Fitting a nanobody to a greasy, charge-ringed helical surface on ImmA

The target is ImmA, a zinc-dependent peptidase of the M78 family from Micrococcales; the sequence used may be one domain of it. The binder is a nanobody. Its site on the target poses a mixed chemical problem: greasy side chains on helices form the middle, while arginines and acids stand close by. A binder has to cover the grease without burying polar groups badly, and has to put the right charge beside each charged neighbor. Nothing here has been measured at the bench: the structures and the binding effects alike are computed by a structure prediction model.

Target sequence: MHSKENPQPTRTLSLASTSLTLPRGRAYDPFEHADALGIPVYVRRLRTANGRYFREYGEILLSDRLRARDLRLTLSHELGHAELLHPDDRPKHEKQADQFAAQNLICPDELADLYGWCRDERRIVAELGVTTTLFRSFILSRAA
Starting binder sequence: EVQLVESGGGLVQAGGSLRLSCVASGISIDIFAIAWYRQPPGNERDWVATIFGDETEYADSVKGRFTVSRDNAKNTLYLQMNSLEPEDTATYYCWDVILQIWGQGTLVTVSS

Predicted complex (target, then binder):
Amino acid sequence: MHSKENPQPTRTLSLASTSLTLPRGRAYDPFEHADALGIPVYVRRLRTANGRYFREYGEILLSDRLRARDLRLTLSHELGHAELLHPDDRPKHEKQADQFAAQNLICPDELADLYGWCRDERRIVAELGVTTTLFRSFILSRAA
Amino acid sequence: EVQLVESGGGLVQAGGSLRLSCVASGISIDIFAIAWYRQPPGNERDWVATIFGDETEYADSVKGRFTVSRDNAKNTLYLQMNSLEPEDTATYYCWDVILQIWGQGTLVTVSS
């Protein structure tokens, strides 16, 4: 018995849905975000990276080695490159992509609630499902 | 109850120095991020600096003149302000980035 799996975007873009209001924090789904932006995401064998944004083709590749959490974090980072139209991965662009990911992956209200019972940074990072780098990127961006 | 209390404000001549304190209670200042803001007379609050762990960030207008430090034993954050200018005149606040709690503020006046 043969199962047919076609690599096809199922997204249908409507001009009436031009405003993207996506949830932040635990409810944030970067795959839904990529779909809303019309950015194809493929899971492929990558030898040297967890993910890559290919500006020339407008697409994102993610490593097939990644588990669910790292897929979520990596895609969120690569969406930062896509949204900011980064031509390369120089340190400035990597910092901006991390700030983009952190702003979506972390909700201020969820963090404040967590702080009410947990004051350990490592546990906070684990509960948020992010890395220390992303957490610190969120905190050290001006929160005003 | 969590509180932040600023102190150390006052009148200082241009070119002078001043050290502000932010004493925290109800939280441990060494594990979370605190920011300094300032509100010039008749204006909105402007970000000054943020400290989180060993990392700090400063507004461009104060880089090289202002330094944030902390004393964990006293649960106190400091803002060392050097080479003060009349434009630095403001009420200075500390703010807990995570809990979003403000202190009451301390007034700094820099005279010409």

Residues are numbered sequentially along each chain, not by an antibody scheme. On the target, L111, A112, Y115, I139, L140 and A143 supply most of the greasy surface, R119, R136 and R142 bring positive charge, and E121 brings negative charge. In the starting model, the binder's I31 and F32 (CDR1) lie near Y115 and R119, F52 and E55 (CDR2) face the helix carrying R136 and I139, and V97 and I98 (CDR3) cover I139, L111 and Y115. Each step below is compared with the parent sequence, meaning the best design so far.

The first step pairs I98V with L99G in CDR3. In the parent sequence, I98 packs against the target's L111, Y115 and I139, while L99 makes only light contact with A112 and Y115. As for I98V with L99G, the binder ends up binding worse, by prediction, so the parent sequence stays. V98 keeps L111 and Y115 but loses I139, and G99 holds nothing steadily. The likely reason is lost greasy surface, though the pair doesn't show which change matters more.

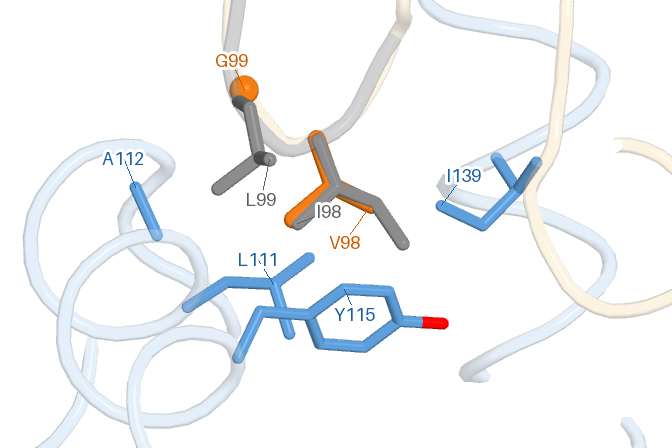
Close-up of I98V and L99G, with the old side chains in gray, the new ones in orange and the target's L111, A112, Y115 and I139 in blue. Here and below, any dashes link polar atoms that lie close in one sampled model; only those that persist from model to model count as bonds in the text.

The next step is Q100W, also in CDR3. Q100 sits at the edge, lightly touching the target's P108 and D109. Introducing Q100W into the binder decreases its predicted affinity for the target, and Q100 is kept. The whole binder shifts in the model: W100 now lies against the target's N6, Q8 and R142, and V97 gains a backbone hydrogen bond to R142 and contact with A143. These added contacts don't explain the loss; a longer contact list is not by itself a better interface.

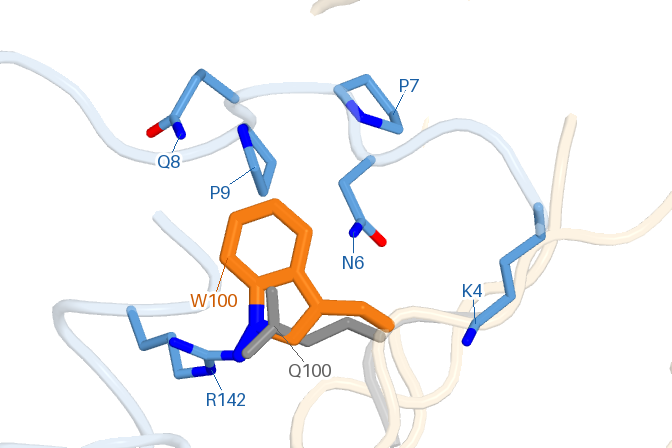
Close-up of Q100W, the old binder laid onto the new pose, with the target's K4, N6, P7, Q8, P9 and R142.

I31L and D96F come together next. I31, in CDR1, packs on the target's R119; D96, in CDR3, has no lasting contact with the target. Relative to the parent sequence, I31L with D96F makes the predicted interaction with the target much weaker, so neither is carried forward. The model offers no placement reliable enough to read contacts from, so the cause stays open, as does the share of each substitution.

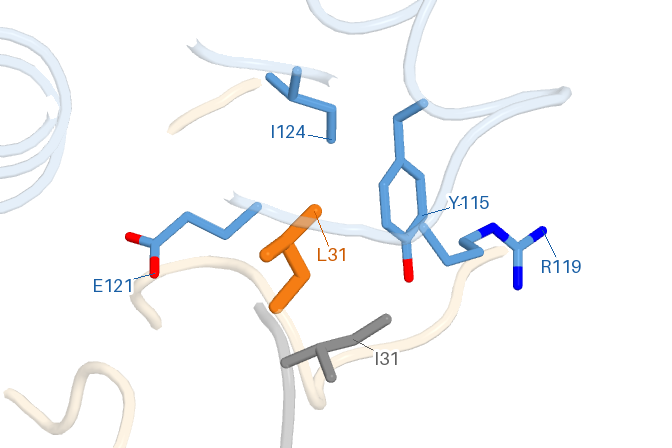
Close-up of I31L, with the target's Y115, R119, E121 and I124.

F32A trims a large aromatic side chain in CDR1 to a methyl group. F32 packs on the target's Y115 and R119. As for F32A, the binder ends up binding better, by prediction, and A32 enters the parent sequence. A32 only grazes Y115, while E57 of the binder gains a salt bridge with the target's K95. That same salt bridge also appears in the weaker I98V and L99G design, so it is a poor explanation. Perhaps the bulk of F32 costs more than its contacts return.

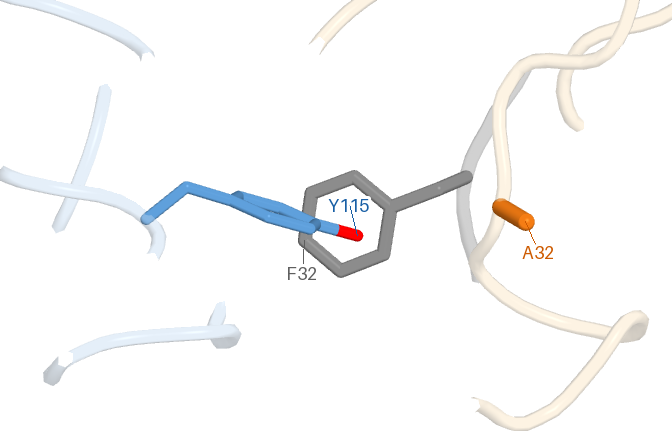
Close-up of F32A, the old binder laid onto the new pose, with the target's Y115.

F52V follows, in CDR2. F52 packs on the target's F135, R136 and I139. Introducing F52V into the binder increases its predicted affinity for the target, and V52 joins the parent sequence. The smaller side chain keeps all three neighbors and adds L140, while E55 of the binder now also packs on R136. The inference is that this spot wants a greasy side chain but does not need a large or aromatic one.

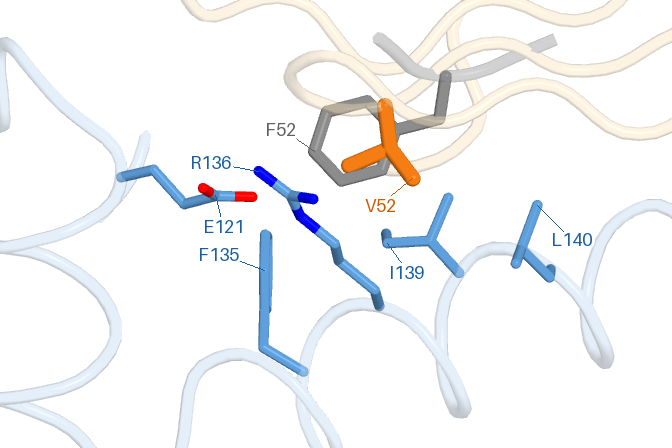
Close-up of F52V, with the target's E121, F135, R136, I139 and L140.

D54S replaces an acid in CDR2 with a small, neutral, polar residue. D54 forms a salt bridge with the target's R136. Relative to the parent sequence, D54S makes the predicted interaction with the target neither stronger nor weaker, and D54 is retained. S54 has only slight contact with R136. The lost salt bridge seems to be worth little here, perhaps because the binder's E55 is another acid beside the same arginine.

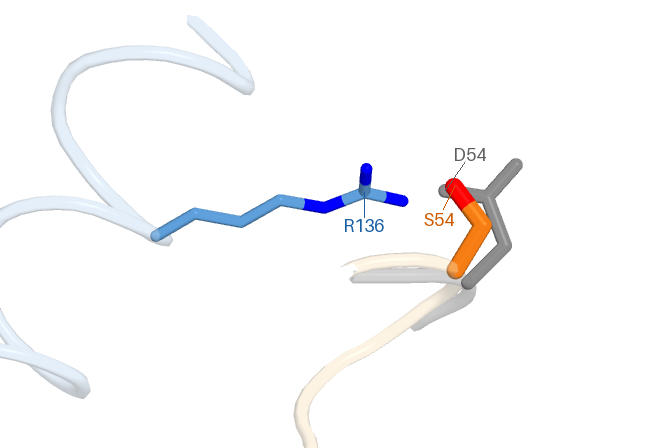
Close-up of D54S, with the target's R136.

L99Y and Q100E change two neighbors in CDR3. L99 packs on the target's A112 and Y115, and Q100 packs on R142 and hydrogen-bonds to it. As for L99Y with Q100E, the binder ends up binding better, by prediction, and both enter the parent sequence. Y99 keeps A112 and Y115, and E100 forms a salt bridge with R142. Elsewhere, the backbone of I31 gains a hydrogen bond to Y115, while I98 loses I139. An acid beside an arginine is a sensible match, but the two substitutions are not separated.

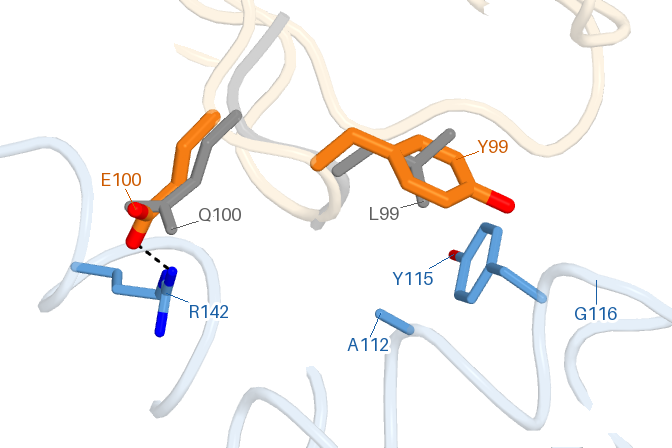
Close-up of L99Y and Q100E, with the target's A112, Y115, G116 and R142.

G53D and Y99F are tried as a pair. G53, in CDR2, has slight contact with the target's E121 and R136; Y99 packs on A112 and Y115. Introducing G53D with Y99F into the binder decreases its predicted affinity for the target, and the parent sequence keeps G53 and Y99. D53 gains a salt bridge with R136 but also sits against E121, where two negative charges should repel. F99 holds the same neighbors as Y99, so its effect can't be judged from this pair.

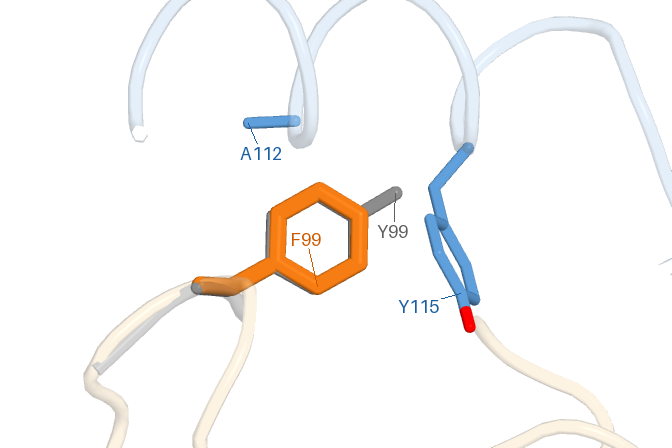
Close-up of Y99F, the old binder laid onto the new pose, with the target's A112 and Y115.

T50N and D54L both fall in CDR2. T50 packs on the target's L140 and A143, and D54 pairs with R136. Relative to the parent sequence, T50N with D54L makes the predicted interaction with the target much weaker, and both are dropped. N50 barely reaches L140, and L54 has no steady contact. The binder's A33 loses I139 and W47 loses A143 and A144, although the backbone of I98 gains a hydrogen bond to R142. A polar amide facing greasy L140 and A143 is a plausible problem, but the pair leaves that unproven.

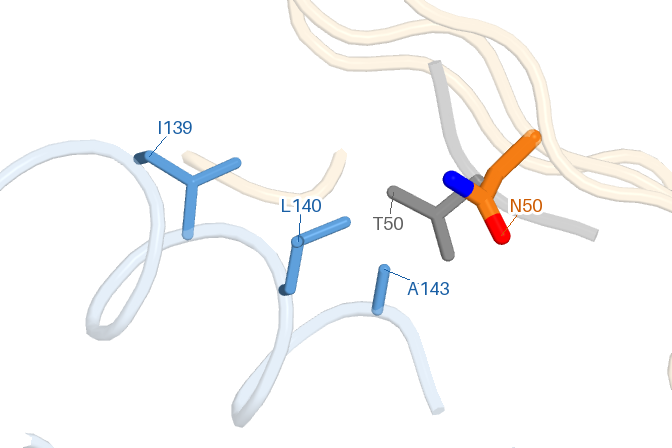
Close-up of T50N, with the target's I139, L140 and A143.

V97D and Y99T alter two CDR3 positions. V97 packs on the target's I139 and R142, and its backbone hydrogen-bonds to R142; Y99 covers A112 and Y115. As for V97D with Y99T, the binder ends up binding much worse, by prediction, so V97 and Y99 stay. No trustworthy placement comes out of the model, so there are no new contacts to compare. Putting an acid where V97 meets greasy I139 may contribute, but the blame can't be divided.

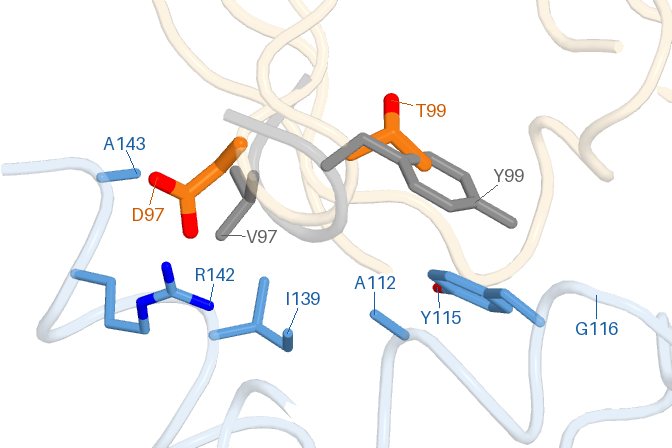
Close-up of V97D and Y99T, with the target's A112, Y115, G116, I139, R142 and A143.

G53D now appears alone, replacing the glycine that lightly touches the target's E121 and R136. Introducing G53D into the binder decreases its predicted affinity for the target, and G53 is kept. D53 again gains a salt bridge with R136 and again crowds E121, while V52 of the binder loses its contact with R136. With no partner to confuse the picture, this substitution is unfavorable by itself. Repulsion from E121 plausibly outweighs the attraction to R136.

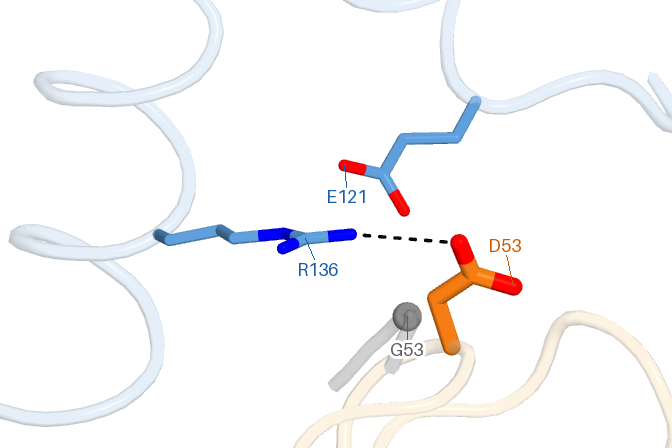
Close-up of G53D, with the target's E121 and R136.

The same G53D is then combined with E55D, which shortens another CDR2 acid. E55 packs on the target's R136 and forms a salt bridge with it. Relative to the parent sequence, G53D with E55D makes the predicted interaction with the target weaker, and the parent sequence is unchanged. D55 preserves both contacts with R136, D53 still sits beside E121, and V52 loses F135. Since G53D is unfavorable alone, the result says little about E55D, except that it does not rescue its partner.

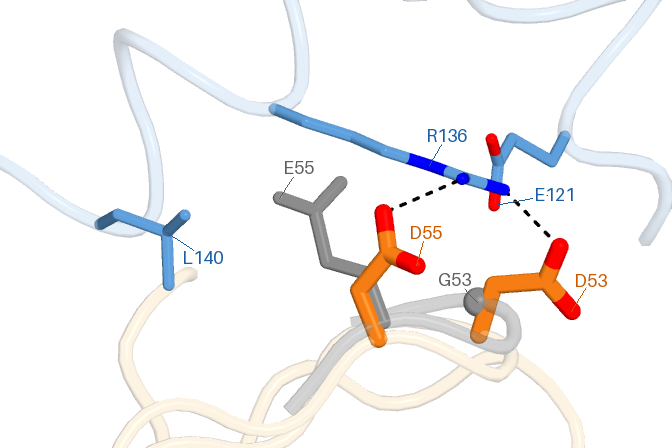
Close-up of G53D and E55D, with the target's E121, R136 and L140.

I31L returns, this time with A33E, also in CDR1. I31 packs on the target's Y115 and R119 and hydrogen-bonds to Y115 through its backbone; A33 packs on I139. As for I31L with A33E, the binder ends up binding much worse, by prediction, and neither is adopted. L31 keeps only R119. E33 hydrogen-bonds to Y115 and still touches I139, but its charge lies near that of E121. The binder shifts, V52 loses F135 and D54 loses its salt bridge with R136. Repulsion between E33 and E121 is a reasonable suspect.

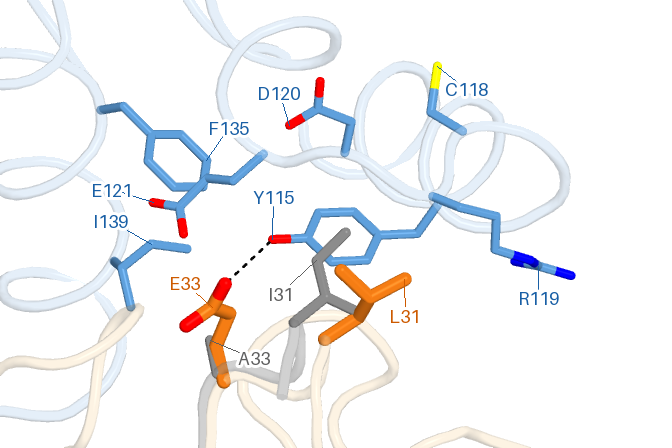
Close-up of I31L and A33E, with the target's Y115, C118, R119, D120, E121, F135 and I139.

Y99R tests a long, positively charged side chain in place of the tyrosine that packs on the target's A112 and Y115. Introducing Y99R into the binder decreases its predicted affinity for the target, so Y99 remains. R99 has only passing contact with the same two residues. A likely reason is that a charged side chain covers this greasy and aromatic surface less well than tyrosine does.

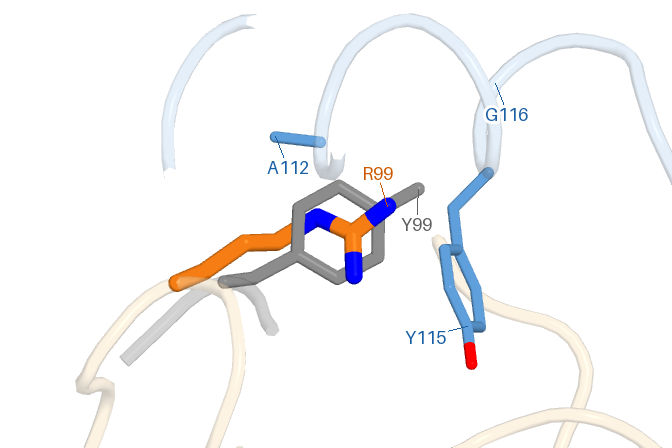
Close-up of Y99R, with the target's A112, Y115 and G116.

T50V and E55M make two CDR2 positions greasier. T50 packs on the target's L140 and A143; E55 packs on R136 and forms a salt bridge with it. Relative to the parent sequence, T50V with E55M makes the predicted interaction with the target stronger, and both are carried forward. V50 keeps A143, M55 still packs on R136 without the salt bridge, and W47 of the binder gains L140. On the other side, V52 loses R136 and W95 loses A143. Greasy V50 suits A143, but the contacts alone don't account for the gain, and the pair can't be split.

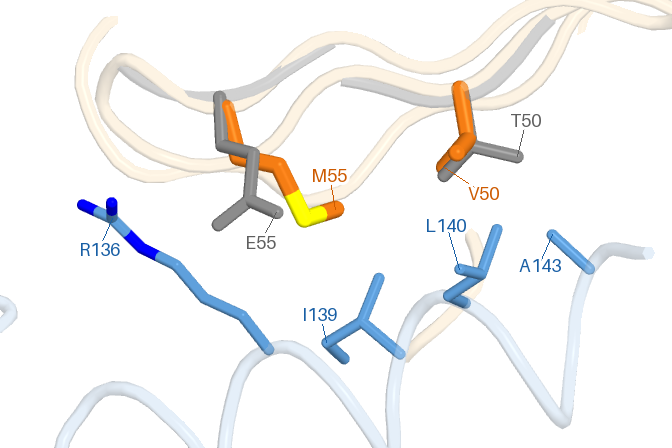
Close-up of T50V and E55M, the old binder laid onto the new pose, with the target's R136, I139, L140 and A143.

A33T and V52N bring polarity to the center of the interface. A33 packs on the target's I139, and V52 packs on F135 and I139. As for A33T with V52N, the binder ends up binding much worse, by prediction, and A33 and V52 stay. T33 keeps I139, and N52 swaps its greasy contacts for a hydrogen bond to R136. M55 gains I139, but I31 loses Y115 altogether and D54 loses its salt bridge with R136. Losing greasy cover at position 52 is a likely contributor, though A33T may share the blame.

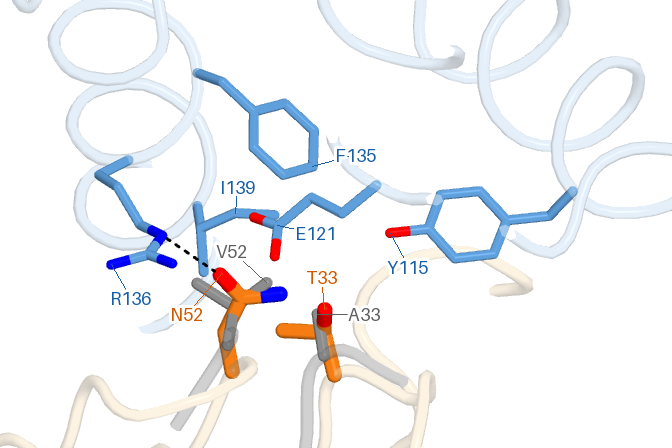
Close-up of V52N and A33T, with the target's Y115, E121, F135, R136 and I139.

V97Q is a single substitution in CDR3. V97 packs on the target's I139 and R142, with a backbone hydrogen bond to R142. Introducing V97Q into the binder decreases its predicted affinity for the target, and V97 is kept. The side chain of Q97 hydrogen-bonds to the backbone of I139 and still packs on both residues, but the backbone bond to R142 is gone and Y99 loses A112. A polar amide against greasy I139 is probably a poor exchange for valine, even with a new hydrogen bond.

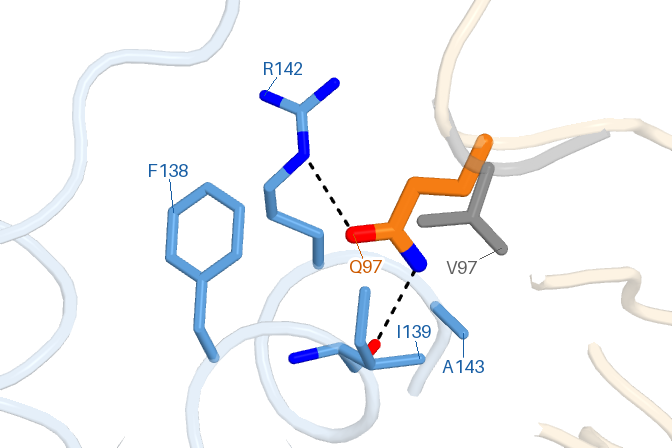
Close-up of V97Q, with the target's F138, I139, R142 and A143.

V97G and Y99P change both CDR3 positions again. V97 holds the target's I139 and R142, and Y99 holds A112 and Y115. Relative to the parent sequence, V97G with Y99P makes the predicted interaction with the target much weaker, and both are rejected. The model gives no dependable placement, so the new contacts can't be described. Glycine has no side chain to cover I139, which may be part of the loss, but the effects of the two remain entangled.

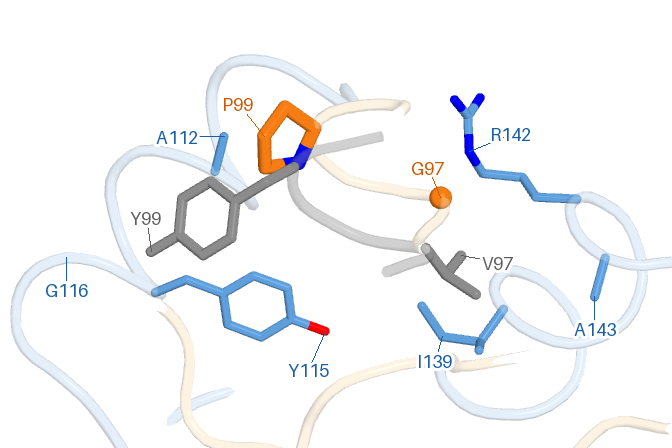
Close-up of V97G and Y99P, with the target's A112, Y115, G116, I139, R142 and A143.

The overall best design therefore carries F32A, T50V, F52V, E55M, L99Y and Q100E. It is predicted to bind much better than the starting binder, and its modelled interface is a confident one.

Final binder sequence: EVQLVESGGGLVQAGGSLRLSCVASGISIDIAAIAWYRQPPGNERDWVAVIVGDMTEYADSVKGRFTVSRDNAKNTLYLQMNSLEPEDTATYYCWDVIYEIWGQGTLVTVSS

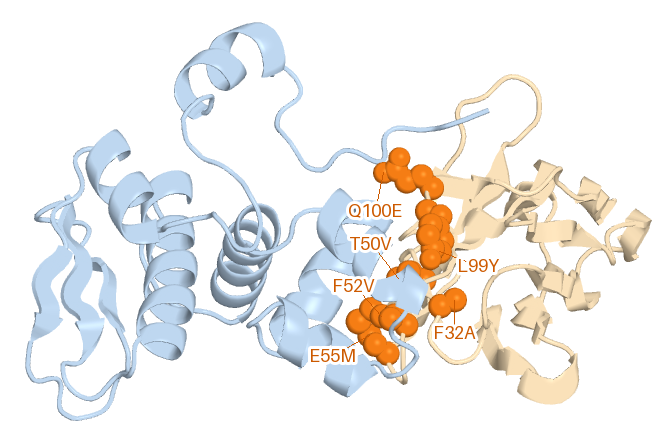
The whole final complex, with the target in pale blue, the binder in pale orange and the side chains that differ from the start as orange spheres.

What does this target want from a binder? The predictions favor greasy side chains of modest size over the target's central helices: V52 on F135 and I139, V97 on I139 and R142, and V50 on A143. Glutamine at 97 is unfavorable alone; asparagine at 50 or 52 appears only in pairs that do much worse. I98 covers L111, A112 and Y115, and its only replacement, valine, was tried alongside L99G.

At position 99, the predictions favor tyrosine against A112 and Y115. Arginine is worse there, while phenylalanine remains unresolved. In CDR1, small residues look best: alanine at 32 beats phenylalanine, and A33 is best left alone, though its replacements came only in pairs. I31 also stays, with the same caution.

Charge needs careful placement. E100 suits R142, although it arrived with L99Y, and D54 pairs with R136 but gave no clear advantage over serine when tested in an earlier parent sequence. M55 can replace an acid near R136, at least alongside V50. Avoid an acid at 53, where E121 is too close, and be wary of one at 33 for the same reason. Avoid tryptophan at 100, which was unfavorable in the starting binder, and don't trade greasy cover over I139 for a single new hydrogen bond.